A tyrosine in a loop just ahead of a β-strand was the most distinctive residue of the site on TonB from Rufibacter. The target sequence, which may represent a single domain, was: MKLKNSLLAGLFALMTAGAFAFEAPRTVVQTGKLPVAEHYNGGQDSLVAHLQRSIQYPALAKRNRMQGQCIIGFTLQEDGAITNLKILKEVGGGTGQEALRVVQLLKFKAPGYSQQYSVPVNFKL

The binder was a nanobody, numbered sequentially along its chain, that began as: QVQLVESGGGLVQAGGSLRLSCTASGRTSGNYAMAWFRQAPGKERDRVSAITWSTGSAWYHDSVKGRFTISRDNAKNTVYLQMNSLKPEDTAVYYCAAIELRSFATTPQQRYWGQGTQVTVSS

A model of the two together, with the target as the first chain:
Amino acid sequence: MKLKNSLLAGLFALMTAGAFAFEAPRTVVQTGKLPVAEHYNGGQDSLVAHLQRSIQYPALAKRNRMQGQCIIGFTLQEDGAITNLKILKEVGGGTGQEALRVVQLLKFKAPGYSQQYSVPVNFKL
Amino acid sequence: QVQLVESGGGLVQAGGSLRLSCTASGRTSGNYAMAWFRQAPGKERDRVSAITWSTGSAWYHDSVKGRFTISRDNAKNTVYLQMNSLKPEDTAVYYCAAIELRSFATTPQQRYWGQGTQVTVSS
Repeated sequence: MKLKNSLLAGLFALMTAGAFAFEAPRTVVQTGKLPVAEHYNGGQDSLVAHLQRSIQYPALAKRNRMQGQCIIGFTLQEDGAITNLKILKEVGGGTGQEALRVVQLLKFKAPGYSQQYSVPVNFKL
Repeated sequence: QVQLVESGGGLVQAGGSLRLSCTASGRTSGNYAMAWFRQAPGKERDRVSAITWSTGSAWYHDSVKGRFTISRDNAKNTVYLQMNSLKPEDTAVYYCAAIELRSFATTPQQRYWGQGTQVTVSS
């Protein structure tokens, strides 16, 4: 319960001004559908499944029972390459770096245009 | 809000050429990728080529690289697909699309489609 409500660690670190609740920037809105999934073979279900299968839960985060959603932003290039990866929201304990790693493993179809997207990477014990 | 009109389709012998045009009208205050898709009978609509309006950056599906060229004319709000060395497998209805680009896509992107133009390549 506390860690689910504490999107805090990543967001407060992002704000730095007194450990306020840390949510993704307002410009990073997740509506349940992931726009980038149209460029993934097998669609959103396959994309989410791949992310979940790829997670190696960081030992520090596991020891401290840190759970929640990381959000990774990136540019999907015309040819399907992933560039400019950034942690937009982190839970802490190494989860942001692990989320970066698993997003880098994704293979997208070429969209034919360059566009910035995000994906959530969920850490659940 | 964006209307797209394709032209230039027709019947051509294998090895021949066609030039498709797609003219955009309506309110286009955003940034767009203009794209060509094609759909053969019984198949899904497939990506052929795209050009980012603001940069002129072009992309081609591997099946058409070296044979097709996409270009734009900003003054006429028109994109072209020059199709050379046509093959029977290029036979399809070709659709023009405008795909709204944003700084950061958090919801499905707005898309506009033309009516399509038939291209038939006989052997």

Every structure and binding outcome described here came from prediction, and nothing was measured.

At the outset that tyrosine, the target's Tyr113, lay against the binder's Ala33 in CDR1 and Ile99 and Leu101 in CDR3. More of CDR3 ran along the target strand from Gln115 to Ser118, while CDR2 covered the target's Glu78, Ala110 and Gly112. Each round made substitutions in the best design so far, termed the parent.

Round 1 combined R102F, S103G and Q109P in CDR3, and predicted affinity fell sharply. No reliable pose emerged. In the parent, the binder's Gln109 had hydrogen-bonded to the target's Tyr113, Gln115 and Tyr117. Proline cannot reproduce those bonds, and both it and glycine alter backbone flexibility, but no single substitution could be blamed. The starting design was retained.

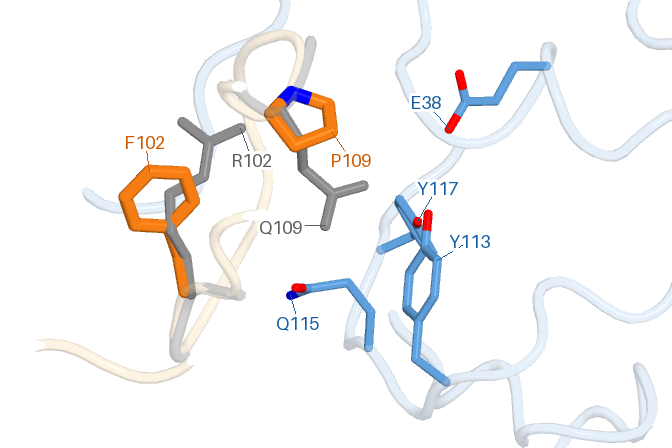
Q109P and R102F near the target's Tyr113, Gln115 and Tyr117, with old side chains gray, new ones orange and target residues blue. Dashes in these pictures mark polar contacts in a single prediction; some don't hold up in repeat predictions, and the text doesn't count them.

In round 2, L101V weakened the modelled interaction and was discarded. Valine still rested against the target's Tyr113, as leucine had. Being shorter and branched close to the backbone, it may have covered the ring less well.

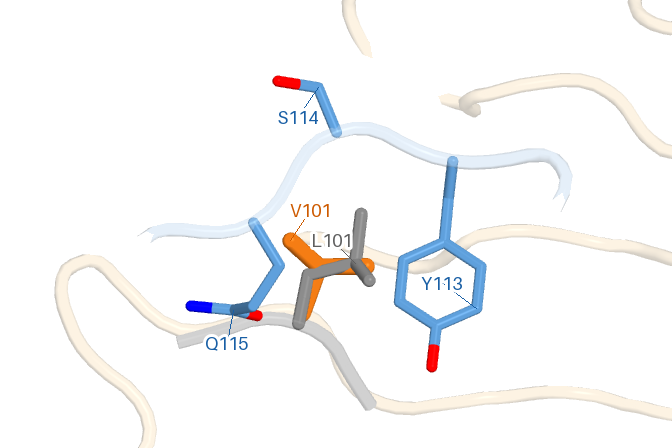
L101V beside the target's Tyr113, Ser114 and Gln115.

Round 3 introduced T106W, T107S and R111Y in CDR3, and predicted affinity rose. The binder's Arg111 had formed a salt bridge with Glu38 in a target helix, whereas tyrosine both hydrogen-bonded to that residue and packed against it. Position 106 lost its contact with the target's Val28, and the new Trp106 and Ser107 only grazed the target's Pro35. The binder's framework Arg47 moved its backbone hydrogen bond from the target's Ala110 to Pro111. Tyr111 offered the most visible explanation, though it was not tested alone, and all three substitutions entered the new parent.

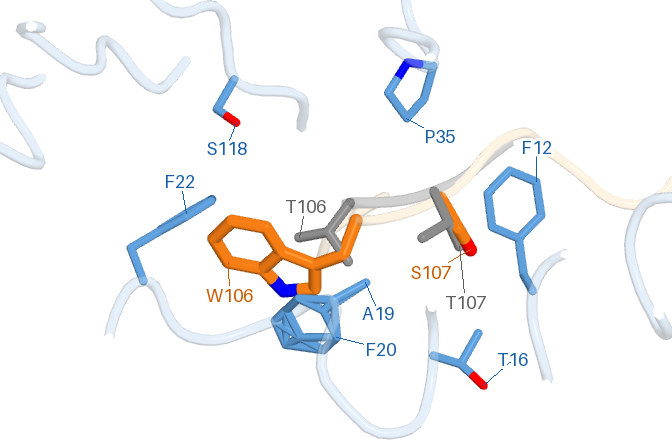
T106W and T107S with the target's Phe20, Phe22, Pro35 and Ser118.

With W59Y, R102T and S107M, the round 4 variant was much less likely to bind, by the model. It could not be placed with confidence and was dropped. The binder's Trp59 in CDR2 had spanned the target's Glu78, Ala110 and Gly112, a patch that a smaller ring might cover poorly, although the CDR3 substitutions could also have been responsible.

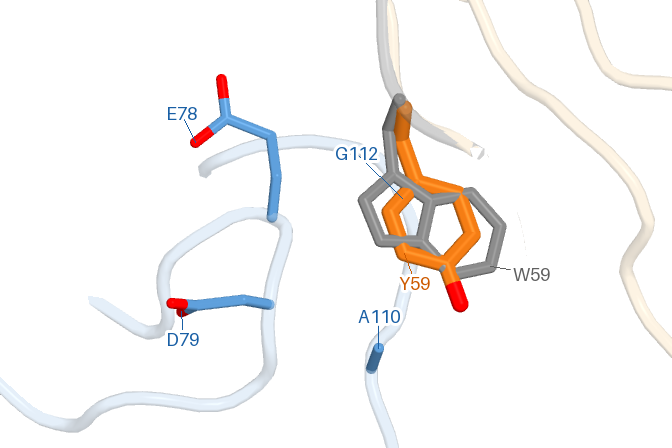
W59Y near the target's Glu78, Ala110 and Gly112.

Round 5 brought together A33N, A50L and L101G, which were predicted to destabilize the complex severely. The parent stood, and the variant had no dependable pose. The binder's Ala33 and Leu101 had flanked the target's Tyr113, with Ala50 against the target's Gly112. Adding polarity, adding bulk and removing a side chain around one loop plausibly spoiled its fit.

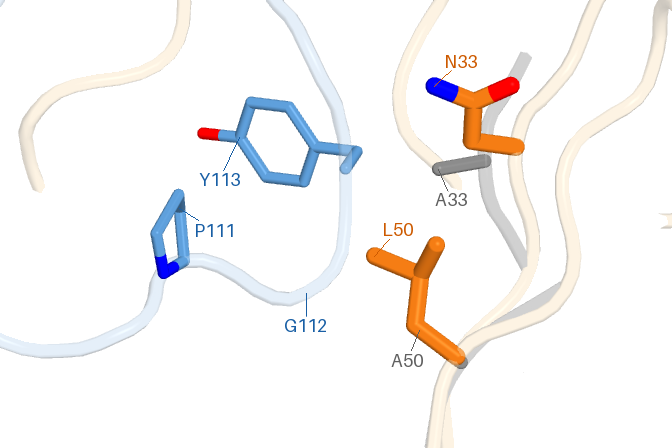
A50L and A33N by the target's Pro111, Gly112 and Tyr113.

A50V, I99V and Q110L, in round 6, left predicted affinity about the same and were not adopted. In a shifted pose, the binder's Val50 kept the contact with the target's Gly112, while Val99 only brushed the target's Tyr113. Position 110 made no lasting contact as either residue. Small aliphatic exchanges thus appeared tolerable, at least together.

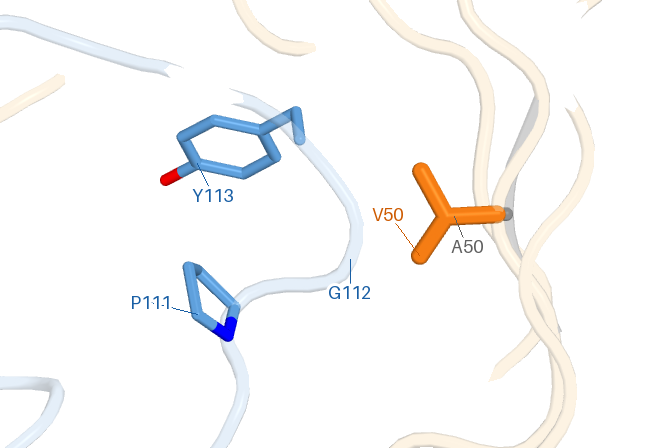
A50V next to the target's Pro111, Gly112 and Tyr113.

Round 7 tested Q109F alone, and the modelled interaction became far weaker. Phenylalanine lay against the target's Tyr113, Gln115 and Tyr117, but gave up the glutamine's hydrogen bond to Gln115. The wider contact did not explain the decline; perhaps a rigid ring fitted awkwardly among these side chains. The substitution was rejected.

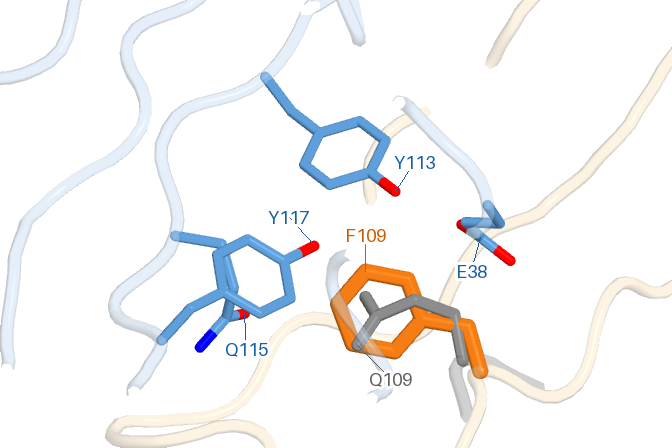
Q109F among the target's Glu38, Tyr113, Gln115 and Tyr117.

Round 8 tried Q109W, and predicted affinity again dropped steeply, leaving the parent in place. Where glutamine had nestled against the target's Gln115, tryptophan yielded no credible pose. Together, the two aromatic variants suggested limited room at this position.

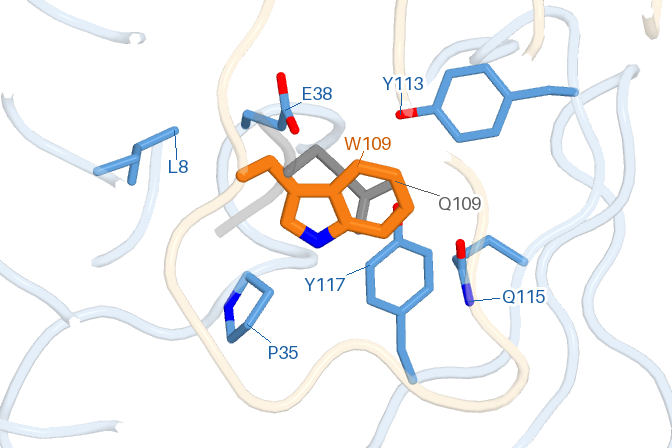
Q109W near the target's Glu38, Tyr113, Gln115 and Tyr117.

In round 9, R102Q, S103R and F104W were predicted to stabilize the complex. The pose shifted, and the binder's Trp104 kept the phenylalanine's contacts with the target's Gln116 and Tyr117, losing Ser118 but reaching Glu23, Pro25, Gly73 and Leu88. A broad indole suits such a patch, where glycine leaves space beside leucine. The binder's Gln102 preserved a backbone hydrogen bond to the target's Gln115, while Arg103 made backbone hydrogen bonds to Gln115 and Gln116 and lay against Glu23. The binder's Gln109 also regained bonds to the target's Tyr113 and Tyr117. The three substitutions were carried forward, with the credit undivided.

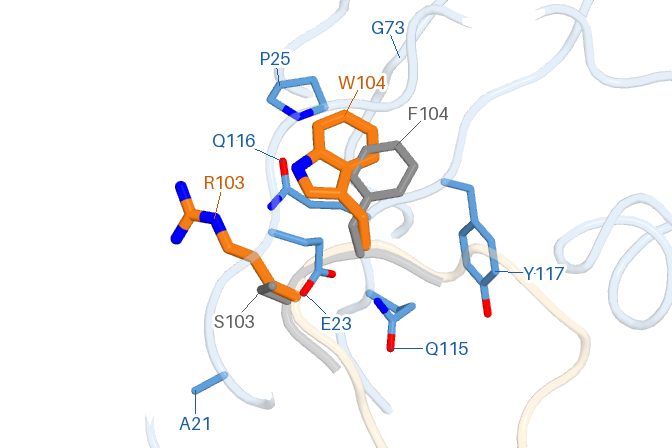
F104W and S103R with the target's Glu23, Pro25, Gly73, Gln116 and Tyr117.

Round 10 applied R103Y, W106H and S107W, making the design less likely to bind, by the model. The binder's Tyr103 lacked the backbone hydrogen bonds of Arg103 and scarcely reached the target's Gln116. Trp106 had by then settled against the target's Arg26, a contact histidine did not keep, and Trp107 merely skimmed the target's Pro35. The shifted loop appeared to hold the strand more loosely, and the parent was kept.

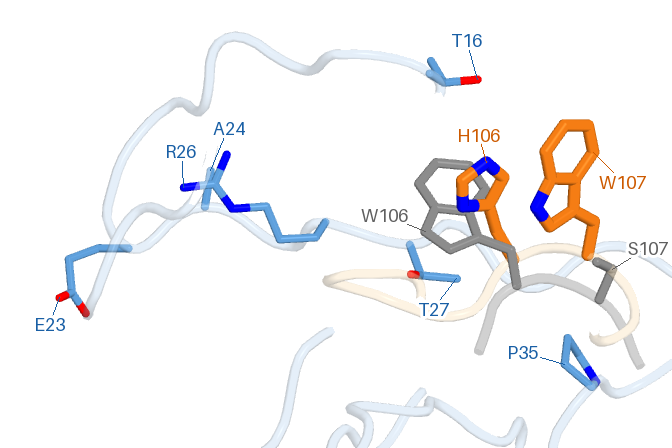
W106H and S107W near the target's Arg26, Thr27 and Pro35.

I99Y, A105S and Y111K followed in round 11, and predicted affinity fell a long way. The variant, which had no trustworthy pose, was abandoned. Each substitution touched an established contact: the binder's Ile99 with the target's Tyr113, Ala105 with the target strand, and Tyr111 with the target's Glu38. Lysine could in principle pair with glutamate, but that possibility did not rescue the combination.

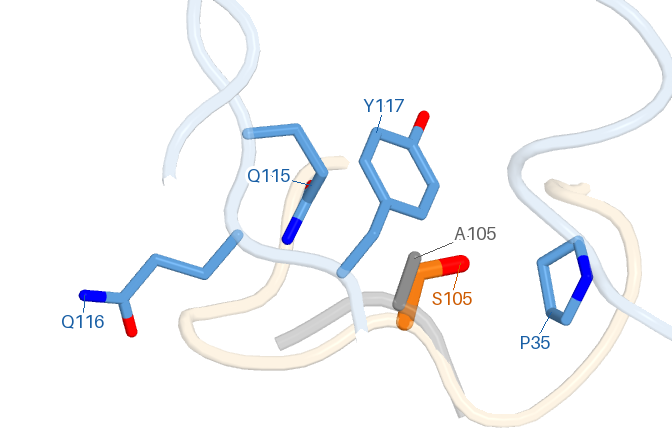
A105S beside the target's Gln115, Gln116 and Tyr117.

Round 12 made S57V, I99V and R103K, with no appreciable change in the modelled interaction. In CDR2, valine replaced a hydrogen bond to the target's Glu78 with packing. Despite a shift in pose, the binder's Val99 still met the target's Tyr113, and Lys103 retained the backbone bonds to the target strand. These modest exchanges were not carried forward.

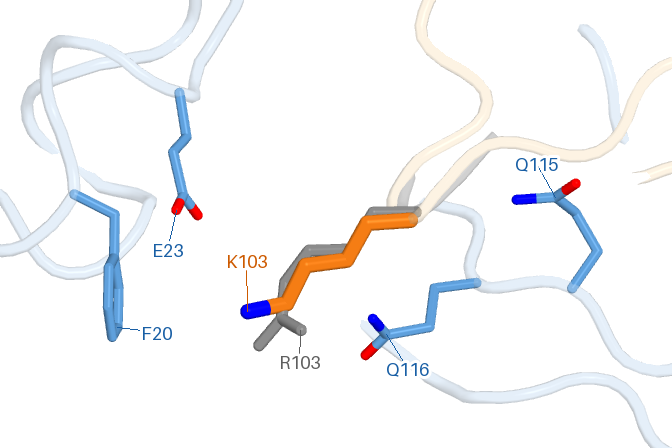
R103K with the target's Glu23, Gln115 and Gln116.

In round 13, A50P, A105V and S107T were predicted to be strongly destabilizing and were set aside. No convincing pose was found. The binder's Ala105 had paired backbone to backbone with the target's Gln116 while touching Gln115 and Tyr117, so valine may have crowded the strand. Proline could equally have distorted CDR2 opposite the target's Gly112.

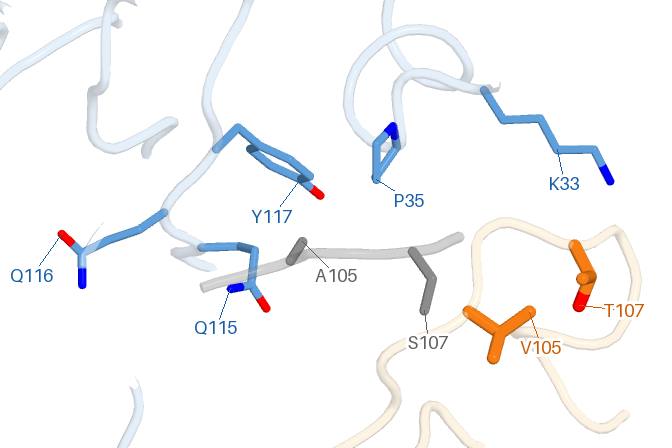
A105V and S107T near the target's Pro35, Gln115, Gln116 and Tyr117.

Round 14 restored three starting residues through Q102R, W104F and W106T, and the modelled interaction weakened. The binder's Arg102 made the same backbone bond as glutamine. Phe104, however, no longer reached the target's Glu23, Gly73 or Leu88, and Thr106 lost the target's Arg26. This pointed to the tryptophans as useful surface, without separating their contributions, and the parent remained.

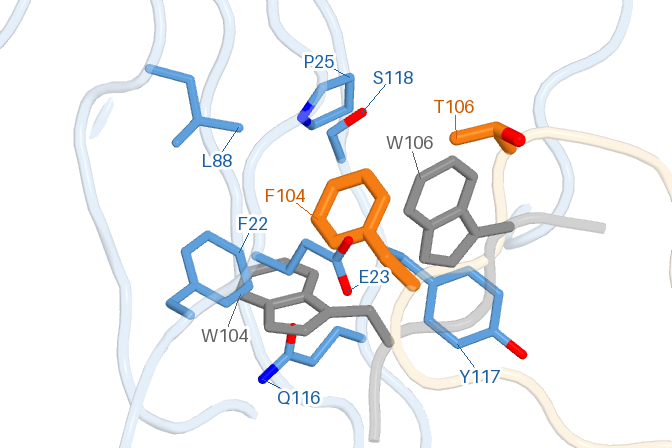
W104F and W106T with the target's Pro25, Leu88, Gln116, Tyr117 and Ser118.

P108V, in round 15, left predicted affinity essentially unchanged and was not retained. Valine leaned on the target's Lys33 just as proline had, suggesting that this CDR3 contact did not depend on the proline ring.

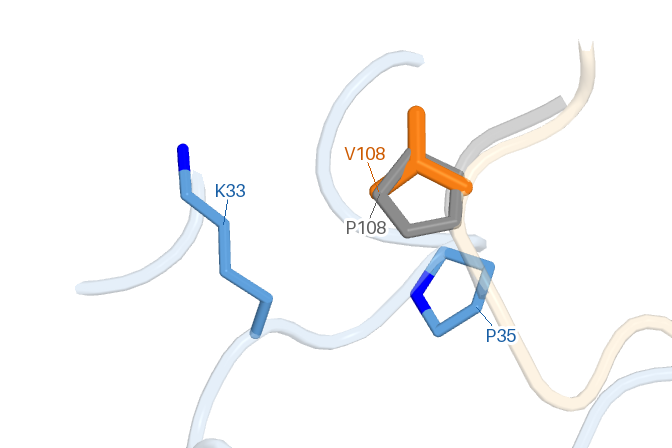
P108V beside the target's Lys33 and Pro35.

Round 16 examined Q109L, and the modelled interaction grew stronger. Leucine gave up the glutamine's hydrogen bonds to the target's Tyr113, Gln115 and Tyr117, yet stayed packed against Tyr113 and Gln115. Those bonds were therefore dispensable in this parent. A nonpolar side chain near glutamine in size may have filled the space at a lower desolvation cost, without the bulk of the aromatics tried on an earlier parent. This variant became the parent.

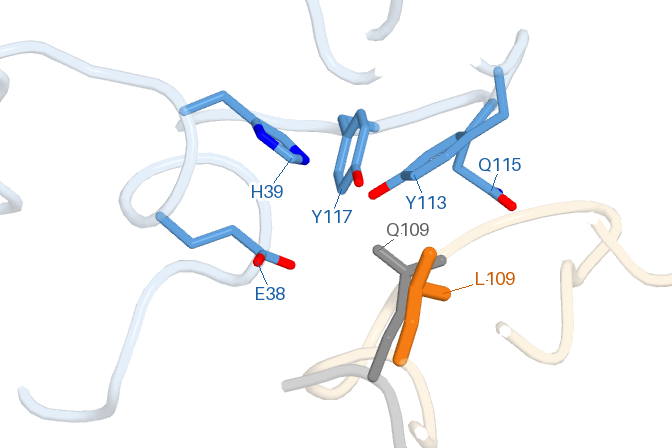
Q109L among the target's Glu38, Tyr113, Gln115 and Tyr117.

In round 17, I99L lowered predicted affinity and was rejected. Leucine still contacted the target's Tyr113, but the binder's Arg47 lost a salt bridge to the target's Glu38. Since valine had been tolerated in combinations, position 99 may prefer a β-branched side chain.

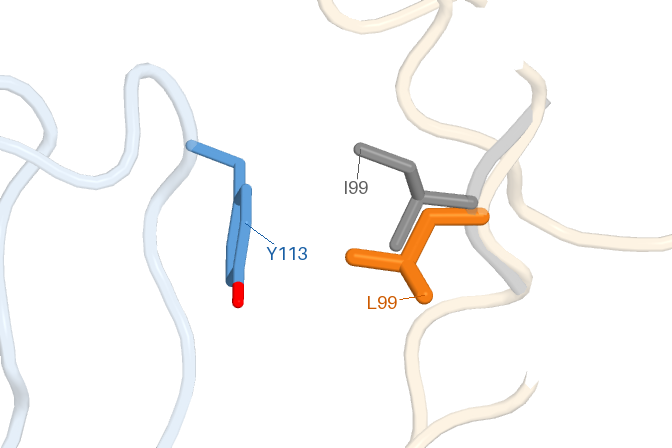
I99L against the target's Tyr113.

Round 18 isolated R103K, and the design was about as likely to bind as before, by the model. The pose moved, but lysine kept the backbone hydrogen bond to the target's Gln116, consistent with a contact that did not need arginine's guanidinium group. Arginine was kept.

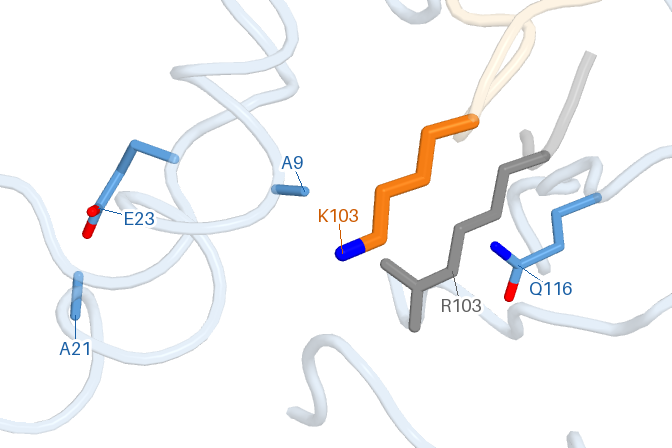
R103K near the target's Glu23 and Gln116.

The best design overall came from round 16 and carried R102Q, S103R, F104W, T106W, T107S, Q109L and R111Y, all in CDR3. Its interface was modelled with confidence, and its predicted affinity was far above that of the starting design. Its sequence was: QVQLVESGGGLVQAGGSLRLSCTASGRTSGNYAMAWFRQAPGKERDRVSAITWSTGSAWYHDSVKGRFTISRDNAKNTVYLQMNSLKPEDTAVYYCAAIELQRWAWSPLQYYWGQGTQVTVSS

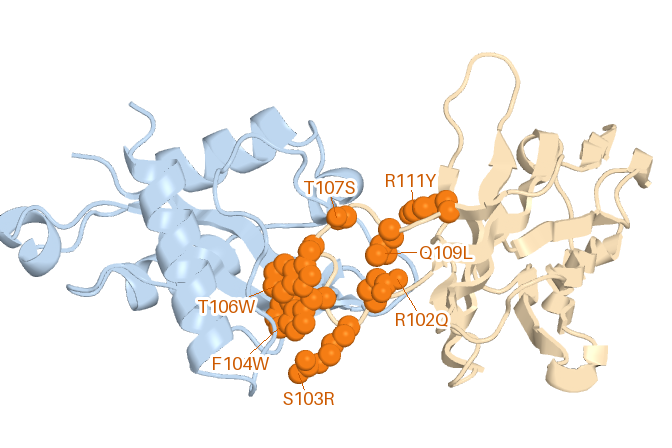
The final complex, with the target pale blue, the binder pale orange and side chains that differ from the start as orange spheres.

Taken together, the predictions favored an aliphatic enclosure for the target's Tyr113, built from the binder's Ala33, Ile99, Leu101 and Leu109. Along the target strand they favored backbone hydrogen bonds from binder positions 102, 103 and 105, with arginine or lysine at 103 and alanine at 105. Large aromatics were preferred at 104 and 106, where tryptophans ended up covering the target's Gly73, Leu88, Tyr117, Arg26 and Ser118. The target's Glu38 was served by the binder's Tyr111 and Arg47, and the target's Glu78 and Gly112 by Trp59 with small residues at 50 and 57. The model most clearly disfavored aromatics at binder position 109, valine at 101 and leucine at 99. On the weaker evidence of combined substitutions, it also counted against leucine or proline at 50 and against enlarging Ala33 or Ala105.